# Designing a minibinder for NuoE

The target is NADH-quinone oxidoreductase subunit NuoE from Nitrosomonadales.

Target sequence: MLSPQAIEKIDYELTKYPADQRQAAVMSALRIVQTERGWLSNESISEVAQYLGMPEIAAMEVATFYNMYDLSPVGKYKITVCTNISCMLRDSDVIVDHLKSKLGVGFNEVTPDGKFCLKEGECMGCCGGAPLLHVNNTQMHEFLTTEKVDAILEELK

Starting binder sequence: MLRRIMRHVRYLLPYLKSEGFGPDVDPRVVYREILRRVRRLLRRVRREGPDRFSEFEIRRLVKRQIRRVLRRYFSDEIVMMILV

All structures and binding effects here are computed predictions, not laboratory measurements.

## Around the target's Phe65 and Tyr66

Does predicted binding rise after changing the binder's isoleucine 5 to valine and lysine 63 to phenylalanine? No, it falls sharply, and no reliable complex emerges. Both original residues rest against target Phe65, and Lys63 also hydrogen-bonds to that residue's backbone and to target Asn67. Phenylalanine's ring cannot make those bonds, though either substitution could be responsible. The starting design remains the reference.

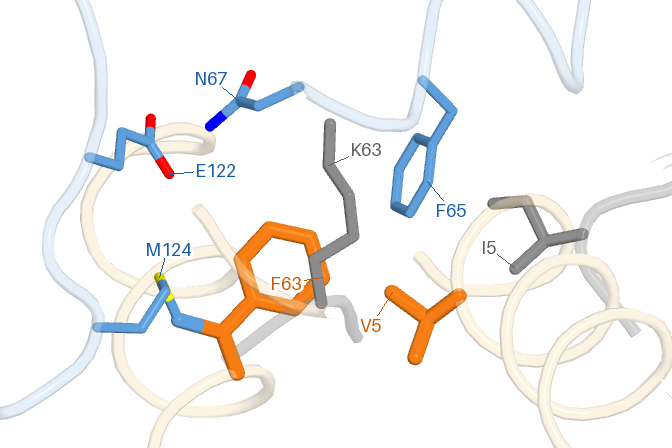
Lysine 63 to phenylalanine and isoleucine 5 to valine near target Phe65 and Asn67, with old side chains gray, new ones orange and target residues blue. Throughout, dashed lines are the polar contacts of just the one model drawn; the text goes by what most predictions agree on, which may be fewer bonds.

True or false: histidine 8 to leucine with valine 84 to glycine strengthens predicted binding. True, it improves, and this design becomes the reference. Leu8 keeps histidine's contacts with target Glu61, Phe65 and the Tyr66 hydrogen bond, and adds packing against Val62 and Tyr66. Gly84 gives up valine's contact with target Tyr66. Leucine plausibly suits this greasy patch better, but the substitutions are not tested separately.

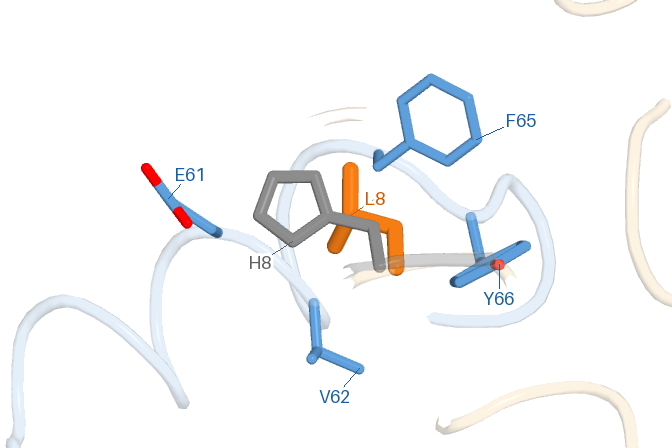
Histidine 8 to leucine beside target Glu61, Val62, Phe65 and Tyr66.

Is a design with arginine 59 to lysine and isoleucine 82 to valine predicted to bind more strongly? No, it appears comparable, so the reference stays. Position 59 loses touch with target Phe65. The shorter Val82 leaves target Tyr66 but keeps its backbone hydrogen bond to Asn67, which may matter more.

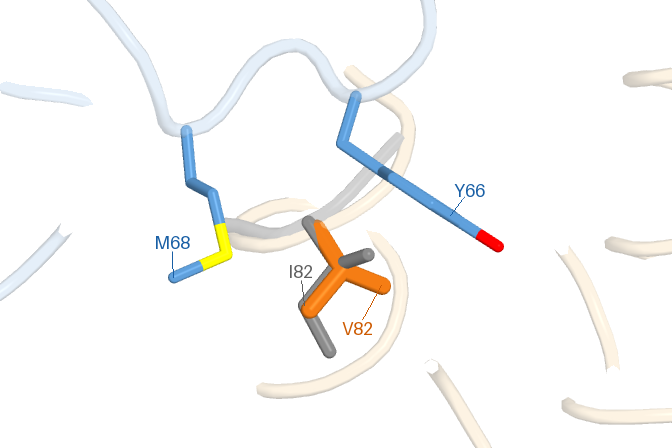
Isoleucine 82 to valine near target Tyr66 and Met68.

In what direction would serine 18 to alanine with arginine 59 to lysine move predicted binding? It stays put, as does the reference. Position 18 bonds to target Lys16 through the backbone, so its hydroxyl seems dispensable. This time Lys59 lies against target Phe65, as arginine does.

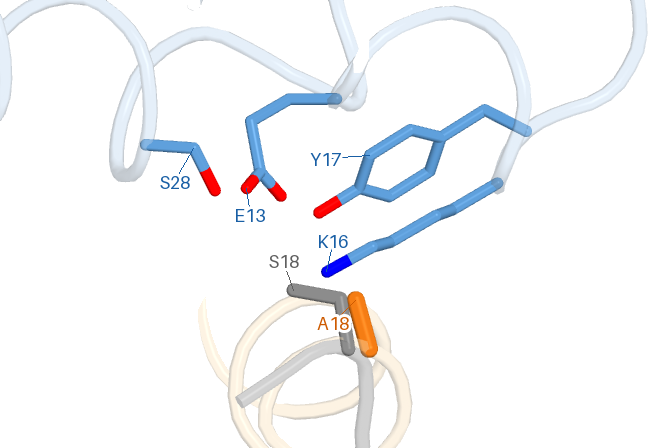
Serine 18 to alanine near target Lys16 and Tyr17.

## Charged edges and the neighboring hydrophobic surface

With glutamate 19 to arginine and leucine 83 to lysine, does the modelled binder hold on more tightly? Seemingly not; its grip loosens, and both are dropped. Position 19 trades one like-charged neighbor, target Glu13, for another, Arg31. Lys83 abandons leucine's contact with target Tyr66, and binder Ile82 loses its backbone bond to target Asn67. Charge may be a poor substitute for leucine here.

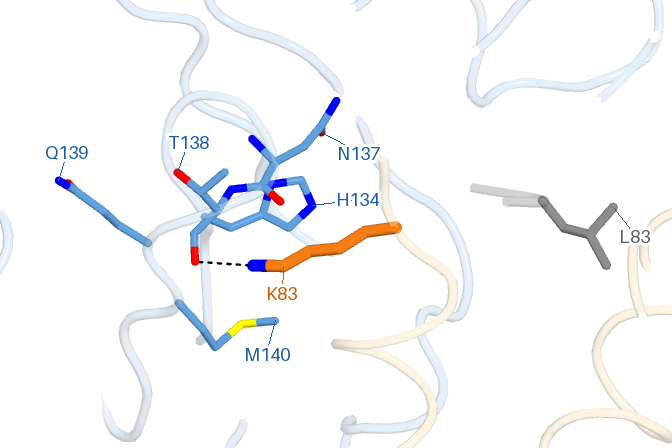
Leucine 83 to lysine near target His134 and Asn137, with the old binder laid onto the new pose.

Does computed binding rise after arginine 4 to valine and valine 62 to histidine? No, it stays flat, and neither is kept. Val4 cannot form arginine's salt bridge to target Glu61, while position 62 goes from grazing target Phe65 to no lasting contact. Binder Lys63 also loses its bond to target Asn67, so neither polar link looks essential.

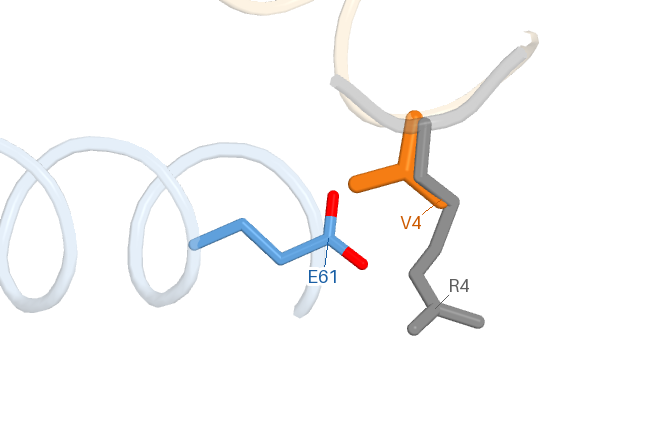
Arginine 4 to valine beside target Glu61.

True or false: isoleucine 66 to methionine with glutamate 77 to aspartate strengthens predicted binding. False; it is essentially unchanged, and the reference stands. The binder's flexible Met66 reaches target Tyr66 as well as Phe65, but binder Leu8 loses that tyrosine contact, perhaps cancelling the gain. Either acid at 77 only brushes the target.

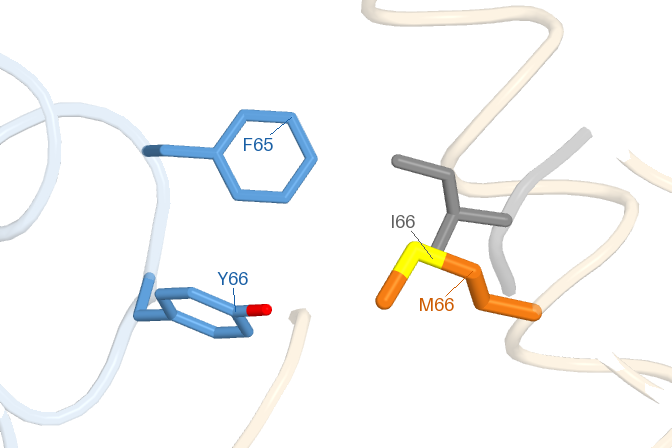
Isoleucine 66 to methionine beside target Phe65 and Tyr66.

Is a design with tyrosine 15 to threonine and leucine 83 to threonine predicted to bind more strongly? No, it appears to bind far more weakly and is set aside. Tyr15 spans target Met27, Ser28 and Met68, whereas threonine reaches only Met27. Thr83 loses target Tyr66. Two small, polar side chains probably leave too much hydrophobic surface uncovered.

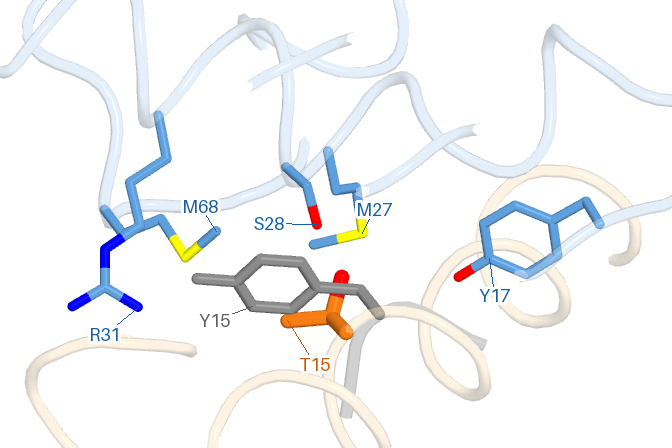
Tyrosine 15 to threonine near target Met27, Ser28 and Met68.

## The target's Met124, Asn67 and Met27

Which way would arginine 67 to tyrosine with methionine 80 to asparagine move predicted binding? Steeply downward, with no trustworthy pose, so neither carries forward. In the reference, Arg67 pairs with target Glu122 and touches Met124, while Met80 covers target Met124, His134, Thr138 and Met140. Losing a charge and a long nonpolar side chain together could explain the drop.

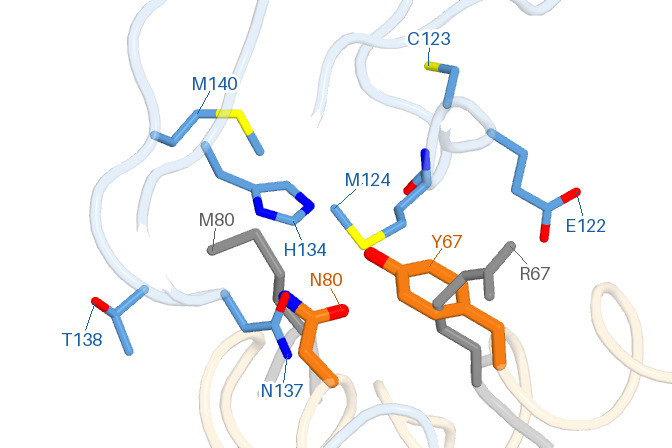
Methionine 80 to asparagine and arginine 67 to tyrosine on the earlier pose, near target Glu122, Met124 and His134.

With serine 18 to alanine and isoleucine 82 to proline, does the modelled binder hold on more tightly? Seemingly not; its grip weakens drastically, no dependable complex forms, and the reference stays. Ala18 was tolerated earlier, making proline the likely cause. It lacks a backbone amide hydrogen and can distort a helix, endangering Ile82's backbone bond to target Asn67.

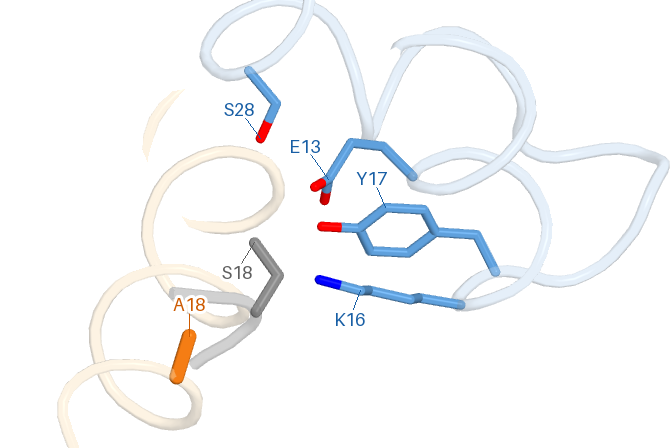
Serine 18 to alanine on the earlier pose, near target Lys16 and Tyr17.

Does predicted binding rise after arginine 7 to phenylalanine and leucine 12 to isoleucine? No, it falls, and both are discarded. Phe7 forfeits a salt bridge to target Glu61 and merely grazes Gln23. Ile12 keeps target Tyr66 but loses Met27, perhaps because it branches closer to the backbone. Which loss matters is unresolved.

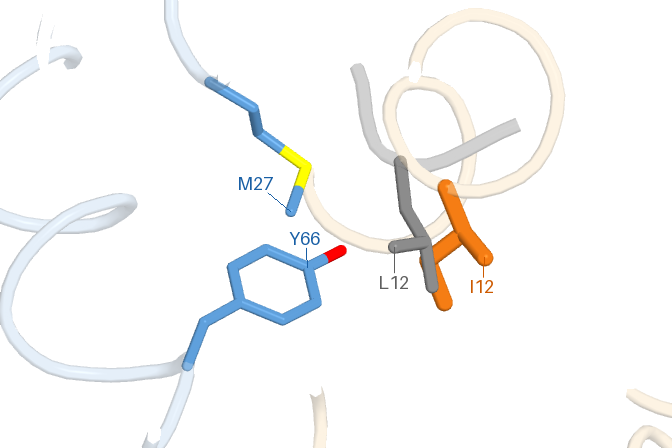
Leucine 12 to isoleucine beside target Met27 and Tyr66.

True or false: methionine 80 to glutamate with leucine 83 to isoleucine strengthens predicted binding. False; it is about the same, leaving the reference in place. Ile83 preserves the contact with target Tyr66. Glu80 keeps target Met124 and gains a backbone bond to Asn67, but loses His134, Thr138 and Met140. Position 80 apparently need not be nonpolar.

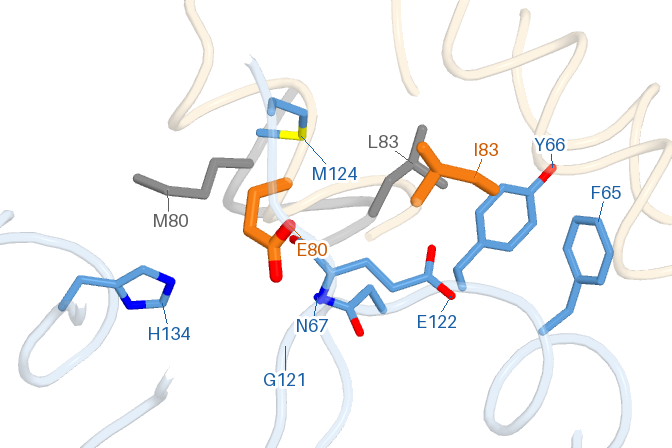
Methionine 80 to glutamate and leucine 83 to isoleucine near target Tyr66, Asn67 and Met124.

## From the target's Tyr17 to its central loop

Is a design with proline 14 to alanine and arginine 59 to lysine predicted to bind more strongly? Yes, it appears to, and it becomes the reference. Both positions keep their partners, target Tyr17 and Phe65 respectively. Binder Ile82 gains packing and a backbone bond with target Met68, while binder Arg67 loses its salt bridge to target Glu122. Lys59 brought no gain in earlier pairings, which points tentatively to alanine, perhaps through a more regular first helix.

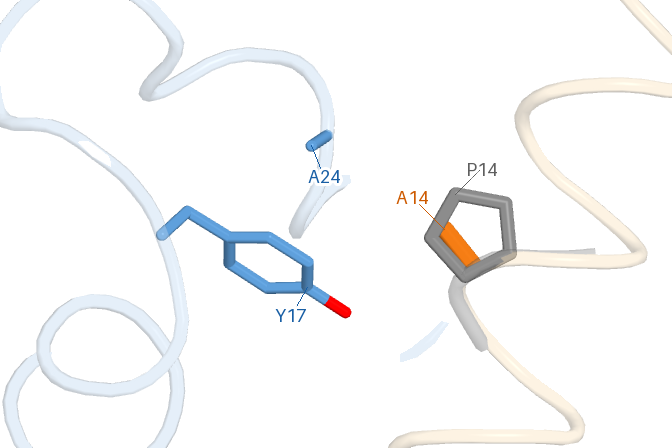
Proline 14 to alanine near target Tyr17 and Ala24.

In what direction would valine 79 to isoleucine with isoleucine 82 to valine move predicted binding? Neither way, and the reference holds. Position 79 makes no lasting target contact with either residue. Val82 loses target Tyr66 and the backbone bond to Met68, but still touches Met68 and bonds to Asn67, which seems sufficient.

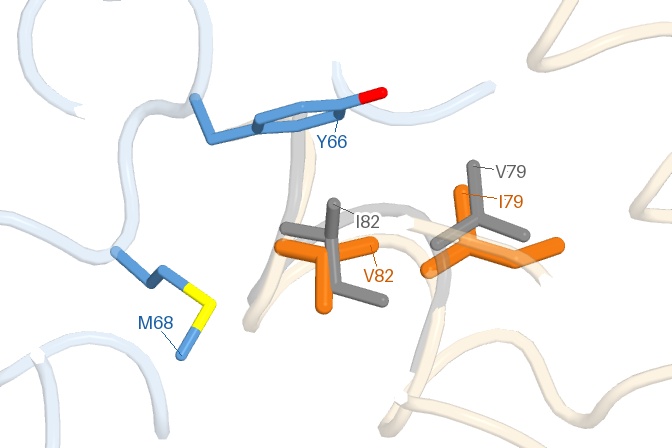
Isoleucine 82 to valine and valine 79 to isoleucine, with target Tyr66 and Met68.

With proline 27 to threonine and arginine 67 to lysine, does the modelled binder hold on more tightly? Its grip seems similar, so neither is adopted. Binder position 27 stays off the interface. Lys67 preserves the positive charge and the hydrogen bond to target Cys123's backbone, and also touches Met124.

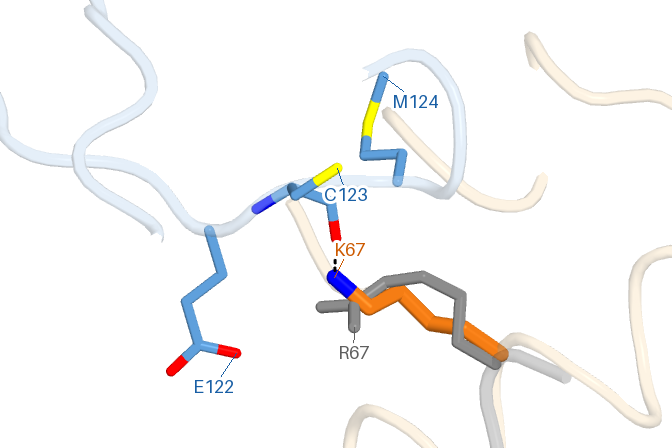
Arginine 67 to lysine beside target Glu122, Cys123 and Met124.

Does computed binding rise after serine 18 to alanine and valine 79 to isoleucine? No, it stays level, and the reference is retained. Ala18 again keeps the backbone bond to target Lys16. Ile79 now reaches target Met124, but that contact brings no evident benefit.

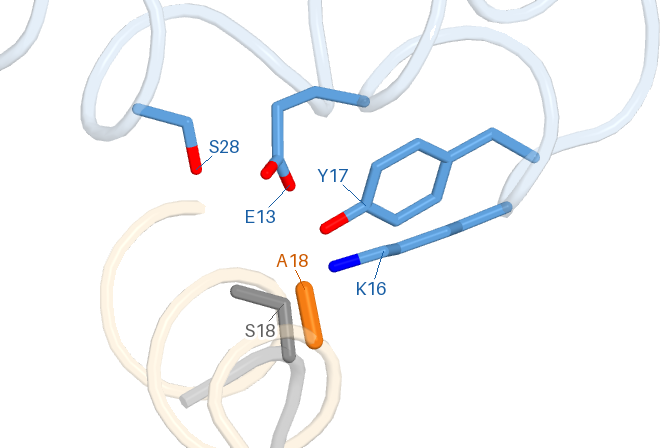
Serine 18 to alanine near target Glu13, Lys16 and Tyr17.

True or false: phenylalanine 74 to tyrosine with isoleucine 82 to valine strengthens predicted binding. False; it is essentially unchanged, as is the reference. Neither ring at 74 settles against the target, and Val82 again retains its bond to target Asn67 and contact with Met68. Binder Arg67 regains its salt bridge to target Glu122 without apparent advantage.

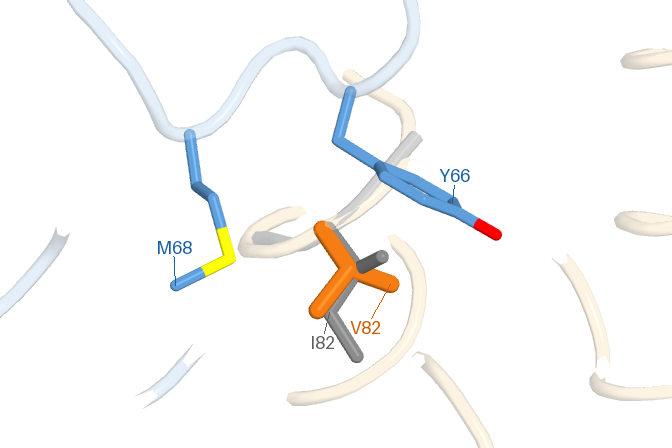
Isoleucine 82 to valine beside target Tyr66 and Met68.

Is a design with leucine 8 to alanine and serine 18 to alanine predicted to bind more strongly? No, it appears comparable and is not kept. Ala8 loses target Glu61 and Val62 but retains Phe65 and Tyr66, while Ala18 adds packing against target Lys16 and Tyr17. Leucine's bulk therefore seems optional, a caution against crediting the earlier gain to its extra reach.

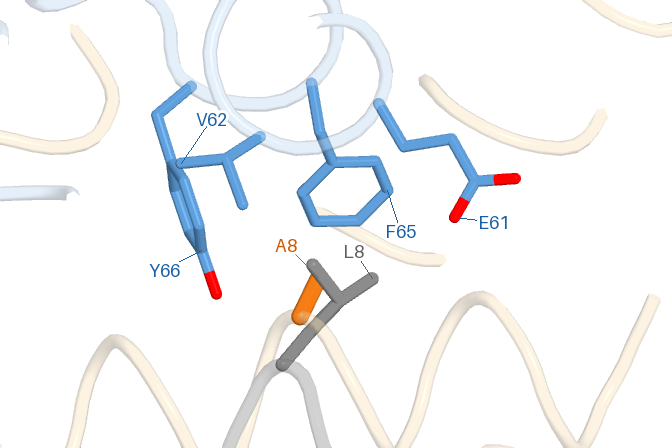
Leucine 8 to alanine beside target Glu61, Val62, Phe65 and Tyr66.

## The whole interface

The best design is predicted to bind better than the start. It carries histidine 8 to leucine, proline 14 to alanine, arginine 59 to lysine and valine 84 to glycine.

Final binder sequence: MLRRIMRLVRYLLAYLKSEGFGPDVDPRVVYREILRRVRRLLRRVRREGPDRFSEFEIKRLVKRQIRRVLRRYFSDEIVMMILG

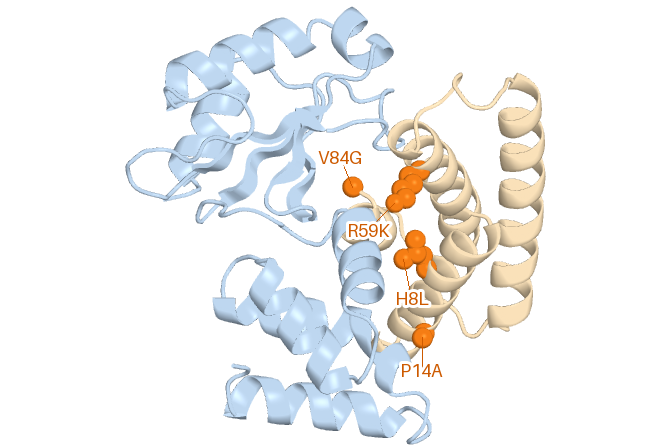
The final complex, with the target pale blue, the binder pale orange and substituted side chains as orange spheres.

The predictions favor covering the target's Met27, Phe65, Tyr66 and Met68 with nonpolar and aromatic side chains. On the binder, that means leucine or alanine at 8, Tyr11, Leu12 and Tyr15, isoleucine or valine at 82, and leucine or isoleucine at 83. Position 82 also supplies a backbone bond to target Asn67.

Around this core, the favored designs keep Lys63 by target Phe65, arginine or lysine at 67 by target Cys123, and alanine at 14. Position 80 accepts methionine or glutamate, and individual salt bridges seem expendable.

The predictions argue most directly against proline at 82. They also disfavor lysine or threonine at 83, threonine at 15, phenylalanine at 63, and the pairs Tyr67 with Asn80 and Phe7 with Ile12, although each substitution was tested only alongside another.